Researcher: A loop tryptophan stands out at this site on the target, a recombinase-like zinc beta ribbon protein from Micromonosporaceae, possibly just one domain of it.

Target: MMVDYPDPAGYPLAALIHCADCRTPMTPAVRAATRVYRCTGACRNEIDALHAETLMWDRAAARQPQLARPRLPADRRREVFASLLTEVYARGPSSWLSLRASWIDRRRRAADPTPPPAG

Starting nanobody, numbered sequentially along the chain: QVQLQESGGGLVQAGGSLRLTCALSERVRSAIYYGWFRQPPGKEREFVASLYVYIGKRHYTDSVKGRFTISRDNAENTLYLQMNSLKTEDTAVYYCAARRLYPSDDSDDSDYWGQGTQVTVSS

Modelled complex:
Amino acid sequence: MMVDYPDPAGYPLAALIHCADCRTPMTPAVRAATRVYRCTGACRNEIDALHAETLMWDRAAARQPQLARPRLPADRRREVFASLLTEVYARGPSSWLSLRASWIDRRRRAADPTPPPAG
Amino acid sequence: QVQLQESGGGLVQAGGSLRLTCALSERVRSAIYYGWFRQPPGKEREFVASLYVYIGKRHYTDSVKGRFTISRDNAENTLYLQMNSLKTEDTAVYYCAARRLYPSDDSDDSDYWGQGTQVTVSS
């Protein structure tokens, strides 16, 4: 079987997304031809990448309406997320996914970022 | 204040069907997930079905696949769970739920729950 270690450029939340339960990074992976983010901690949870990316894009667009659902390539979406987010924590399976974002709201104005809530 | 209200529960014989209805308030109209959960007697609440609104993706727990269907009527602001080929193991209090996403700094998504409706499947 070909075990892919997929290019992070195809994963807009790569290096930003973490498992909320384990508090460890989630890394790009593929399961059954589906892009996923996989917990590197003990729970080994996998979440559908499209679900997480869509949910986070909608939250970004709600904060900045000029982002309303453009069909940007994954590497461009990754750049946008990296400019907006410090980190994202994911909990639960894809069927009832929760995401908690830490935003870089004032980074351009040298304002202190809001720290992530204690888990 | 009640944001979700279930109805349609009751007593049914095994092999029968029921349709649960969940009236959704305007506050949860913009939810990103709608779902049904159930709590069997003496057990913890468990996931049954969900609808991810933005791409229309439906998820079901394995024990109900092919028998239950989640759907939503946007015009009536109503969520449904069609339950066919009911088994005694489906006996539970059924809850509808919504997960609403609204932009705010450092916010978790907000979950809203109904009061529950009893479904009893007799053999």

What surrounds that tryptophan?

Modeller: The target's Trp96 meets the binder's Tyr33, Phe37, Ser50, Ala97 and Arg99, while CDR2 lies against a neighbouring target helix. Every structure and binding outcome here is predicted, not measured.

Researcher: What does the binder mutation Pro103→Ile do? That CDR3 proline rests against the target's Ala62.

Modeller: Predicted affinity is about the same, so the starting design stays. The isoleucine's backbone hydrogen-bonds to the target's Arg63, apparently an even trade.

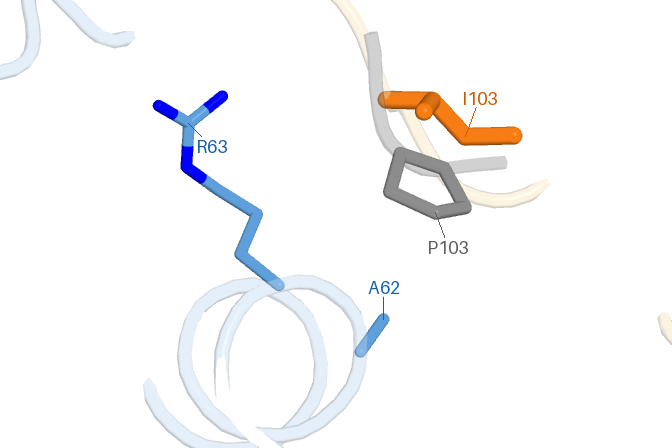
Pro103→Ile beside target Ala62 and Arg63, with the old side chain gray, the new one orange and target residues blue. The close-ups each come from a single predicted structure, whose polar contacts are dashed; only those that persist from model to model count as bonds in the text.

Researcher: And Gly35→Phe in CDR1, where the glycine only grazes the target's Trp96?

Modeller: This candidate's predicted affinity is far lower, and it has no reliable binding pose. There is probably no room for another ring beside the tryptophan.

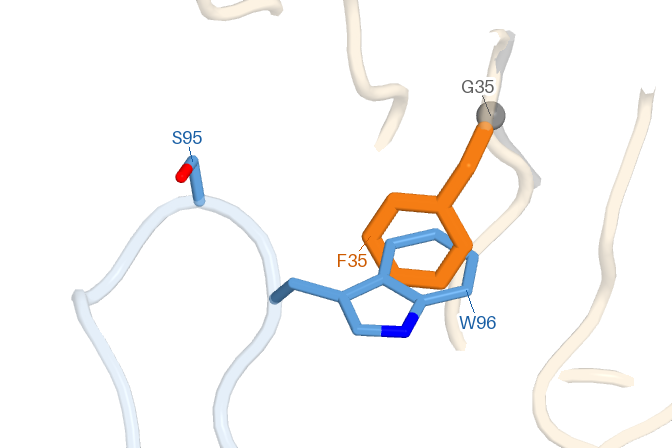
Gly35→Phe laid onto the earlier design's pose, with target Ser95 and Trp96.

Researcher: Arg99 in CDR3 lies against the target's Trp96 and hydrogen-bonds to the backbone of Trp96 and Leu97. What about Arg99→Ile?

Modeller: Far lower predicted affinity, with no convincing placement on the target. A short, branched hydrocarbon has no side-chain donors, which plausibly leaves that backbone unanchored.

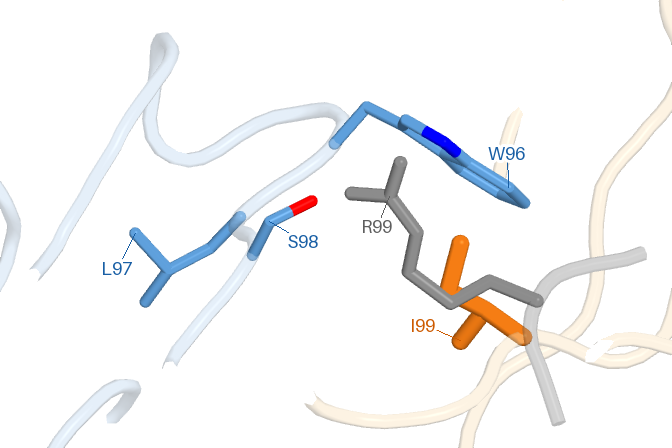
Arg99→Ile with target Trp96, Leu97 and Ser98.

Researcher: Leu101, also in CDR3, touches Leu55 and Arg59 on the target helix. How does Leu101→Ala fare?

Modeller: Predicted affinity is much higher, making this the best design so far. Alanine merely brushes Arg59, and the binder's Pro103 loses its hold on Ala62. However, binder Tyr33 gains a hydrogen bond to the target's Leu97 backbone, and binder Tyr54 reaches Leu55. The leucine may have been propping the surfaces apart.

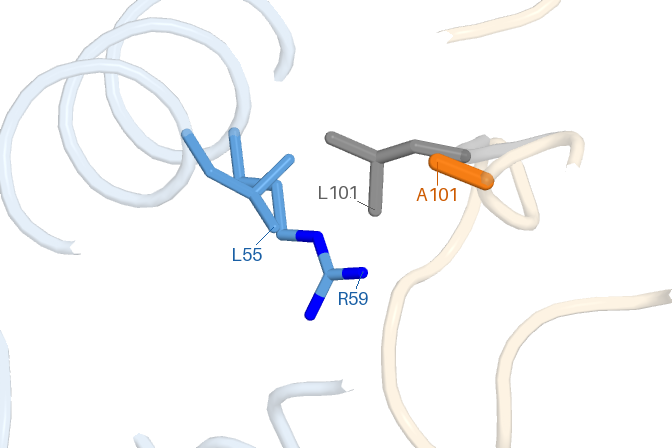
Leu101→Ala with target Leu55 and Arg59.

Researcher: With Ala101 carried forward, Arg99 still lies against the target's Trp96 and bonds to its backbone. What happens with Arg99→Gln?

Modeller: The candidate comes out far lower in predicted affinity, without a trustworthy pose. Glutamine can donate hydrogen bonds, so polarity alone seems insufficient. Arginine's reach and flat, charged tip, well suited to a tryptophan ring, probably matter.

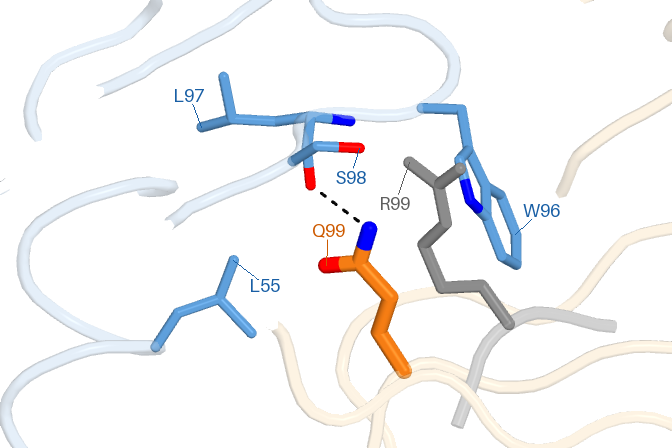
Arg99→Gln with target Leu55, Trp96, Leu97 and Ser98.

Researcher: What about Tyr52→Phe in CDR2? The tyrosine touches the target's His51 and hydrogen-bonds to its backbone.

Modeller: Predicted affinity is higher, and Phe52 joins Ala101 in the best design so far. The hydrogen bond goes, but the ring now spans the target's His51, Thr54 and Leu55. Without its hydroxyl, it likely settles more snugly against the helix.

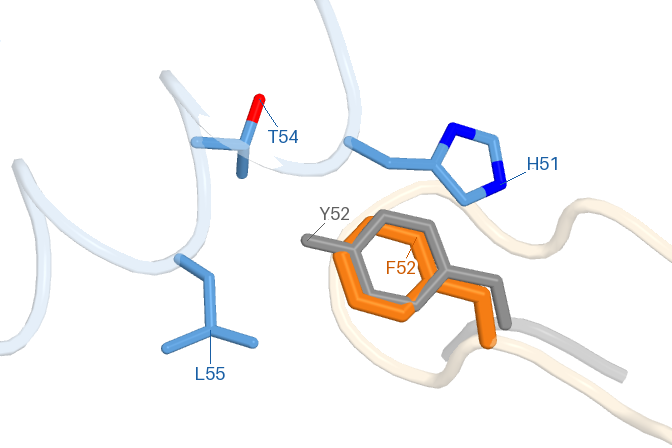
Tyr52→Phe with target His51, Thr54 and Leu55.

Researcher: In this design, Pro103 only skims the target's Ala62 and Arg63. What does Pro103→Ile do here?

Modeller: It leaves predicted affinity essentially unchanged and is not kept. Isoleucine leans on Ala62, but so small a patch seems to offer little.

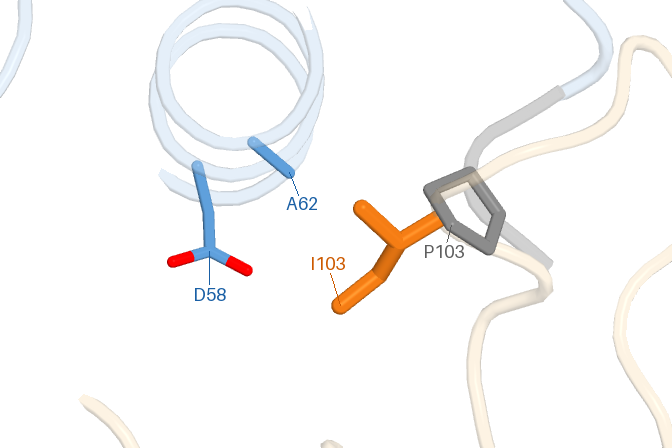
Pro103→Ile with target Asp58 and Ala62.

Researcher: And Ser107→Glu, at a CDR3 serine in faint contact with the target's Arg100?

Modeller: No real change in predicted affinity, so serine stays. Despite its complementary charge, glutamate remains at the fringe of that arginine and forms no salt bridge.

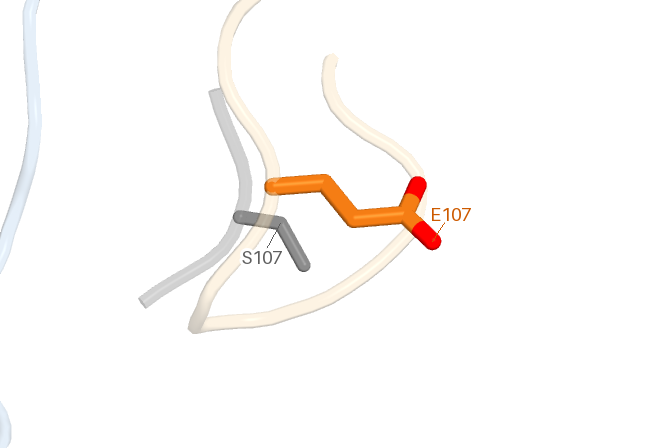
Ser107→Glu, with no target residue close enough to draw.

Researcher: Ser104 in the same loop has no consistent target contact. How about Ser104→Asp?

Modeller: Predicted affinity holds level, and the mutation is left behind. Aspartate grazes the target's Arg109 and Ala110, and binder Asp106 gains a salt bridge with target Arg106. Such peripheral charge pairs may add little because water competes for them.

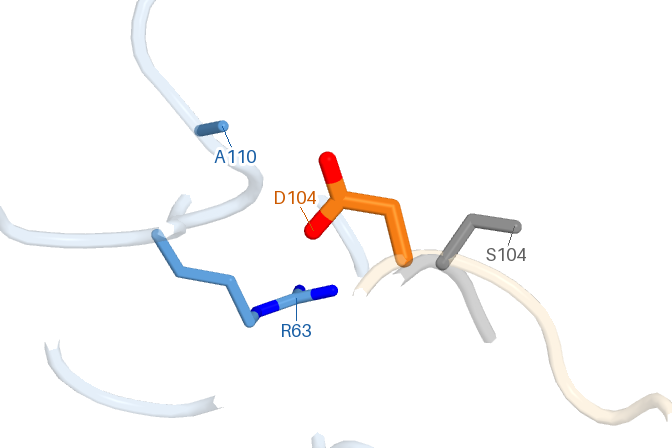
Ser104→Asp with target Arg63 and Ala110.

Researcher: The binder's own Arg100 also lacks a steady partner on the target. What does Arg100→Leu give?

Modeller: Much the same predicted affinity, so arginine remains. Leucine finds no lasting contact either, suggesting that this side chain lies outside the interface.

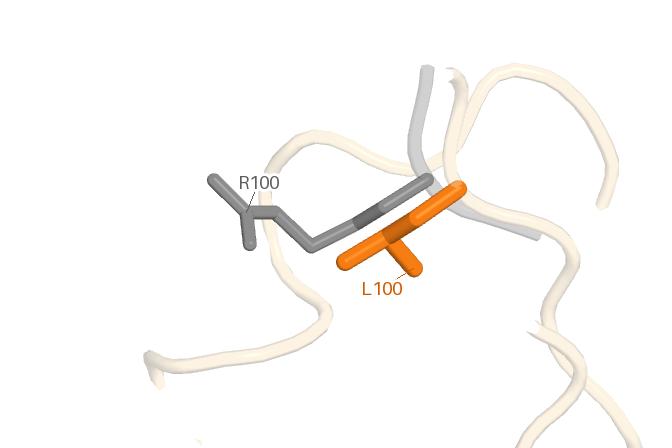
Binder Arg100→Leu, with no target residue near enough to show.

Researcher: And Tyr34→Leu in CDR1, where the tyrosine just brushes the target's Trp96?

Modeller: This candidate roughly matches the best design so far in predicted affinity and does not replace it. Leucine's contact is equally slight, so the ring here probably contributes little to binding.

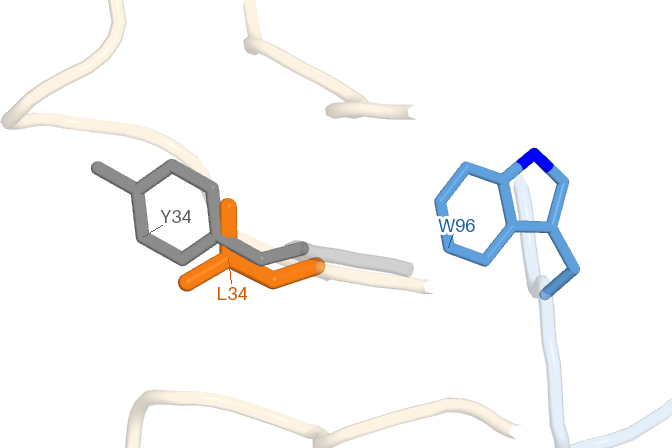
Tyr34→Leu with target Trp96.

Researcher: Gly35 still sits at the edge of the target's Trp96. What about Gly35→Asn?

Modeller: Predicted affinity is lower. Asparagine presses against Trp96 and hydrogen-bonds to the target's Ser95 backbone, and binder Tyr33 gains a bond to target His51. But the binder's Ser50 loses Trp96, while its Lys57 and His59 lose His51. As with phenylalanine, added bulk appears to disturb the fit, whatever new contacts it brings.

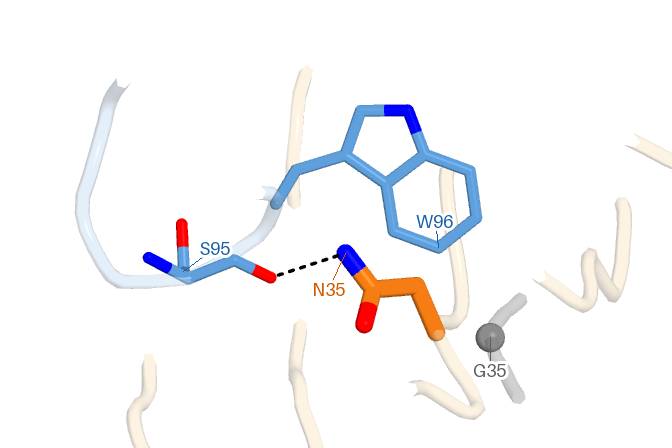
Gly35→Asn with target Ser95 and Trp96.

Researcher: Tyr33 in CDR1 lies along the target's Ser95, Trp96 and Leu97, hydrogen-bonding to the backbone of Ser94 and Leu97. What happens with Tyr33→Ala?

Modeller: Here predicted affinity is much lower. Alanine retains only the Trp96 contact. Binder Phe52 shifts toward that loop and leaves target Thr54, and binder His59 loses its bond to His51. The neighbouring ring seems a poor stand-in for tyrosine.

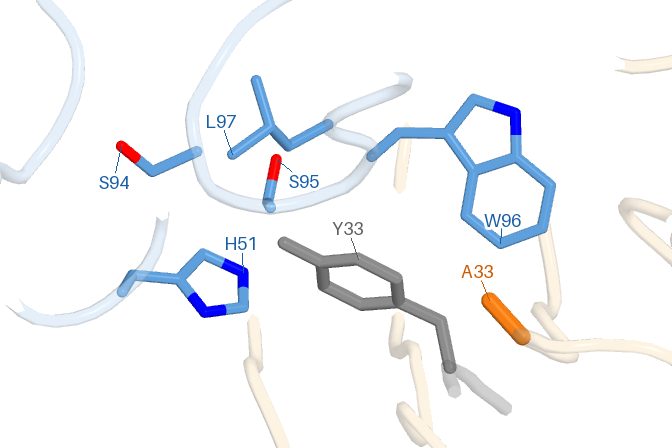
Tyr33→Ala with target His51 and Ser94 through Leu97.

Researcher: How does Lys57→Leu fare? That CDR2 lysine rests against the target's His51.

Modeller: Predicted affinity is lower, so lysine stays. Leucine still touches His51. Binder His59 loses target Ser94, while binder Asp109 gains a bond to the target's Leu99 backbone. These shifts don't clearly explain the decline.

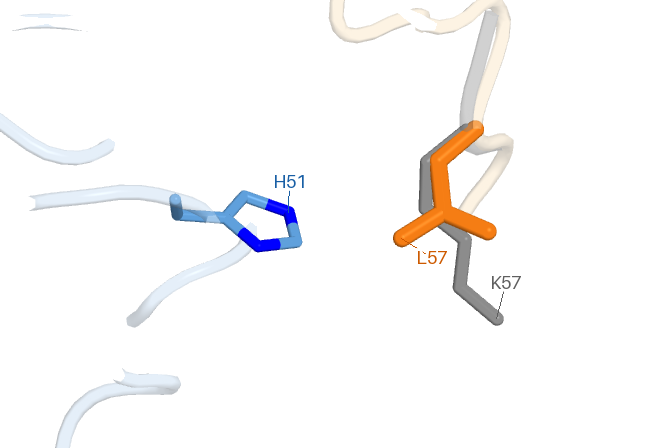
Lys57→Leu with target His51.

Researcher: What about Tyr33→His, at the tyrosine that spans the target's loop from Ser94 to Leu97?

Modeller: Lower predicted affinity, though less severely than with alanine. Histidine stays against the target's Ser95 and Trp96 and bonds to the Ser95 and Leu97 backbone, but misses Ser94. Binder Phe52 loses Thr54, and binder His59 loses Ser94 and its His51 bond. A smaller ring appears to do only part of the job.

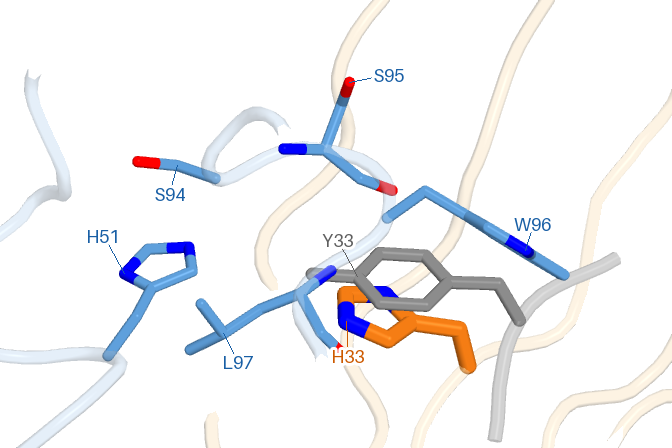
Tyr33→His with target His51 and Ser94 through Leu97.

Researcher: And Tyr33→Asn, replacing those same ring contacts and backbone bonds?

Modeller: Predicted affinity is far lower. Asparagine keeps the target's Trp96 contact and Leu97 bond, but not Ser94 or Ser95. Binder Ile55 picks up target His51 and Thr54, while Phe52 and His59 slip as they do with alanine. Together, these candidates suggest the position needs both an aromatic surface and tyrosine's reach.

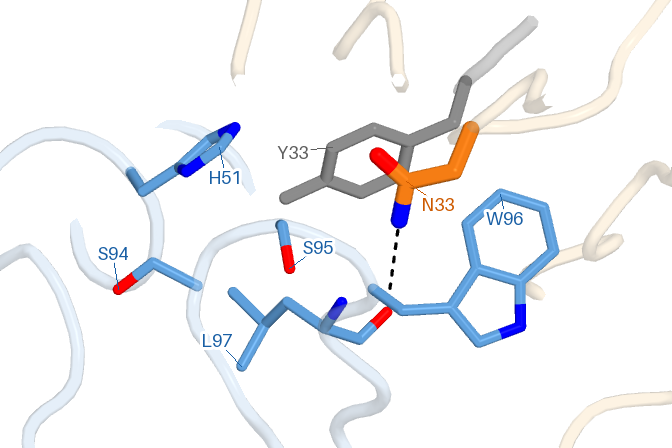
Tyr33→Asn with target His51 and Ser94 through Leu97.

Researcher: Which design is best overall?

Modeller: Tyr52→Phe + Leu101→Ala, which has a confidently modelled interface and far higher predicted affinity than the start.

Its sequence: QVQLQESGGGLVQAGGSLRLTCALSERVRSAIYYGWFRQPPGKEREFVASLFVYIGKRHYTDSVKGRFTISRDNAENTLYLQMNSLKTEDTAVYYCAARRAYPSDDSDDSDYWGQGTQVTVSS

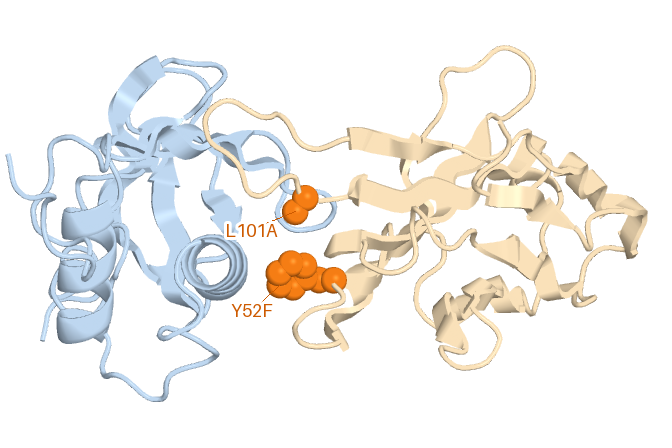
The final complex, with the target pale blue, the binder pale orange and the side chains that differ from the start as orange spheres.

Researcher: So what does this target want from a binder?

Modeller: The predictions favor a close fit around the target's Trp96 loop, with binder Tyr33 and Arg99 covering the tryptophan and bonding to the loop's backbone, and Gly35 leaving it room. Against the target helix carrying His51, Thr54 and Leu55, they favor phenylalanine at binder position 52, a small alanine at 101, and lysine over leucine at 57.

The binder's Asp105, Asp108 and Asp109 pair with the target's Arg63, Arg100 and Arg59, respectively, though no candidate tests their worth. Extra acid at binder positions 104 or 107 brings no predicted gain, nor do the mutations tried at 34, 100 and 103. Avoid shrinking Tyr33, replacing Arg99, or adding bulk at 35 or 101.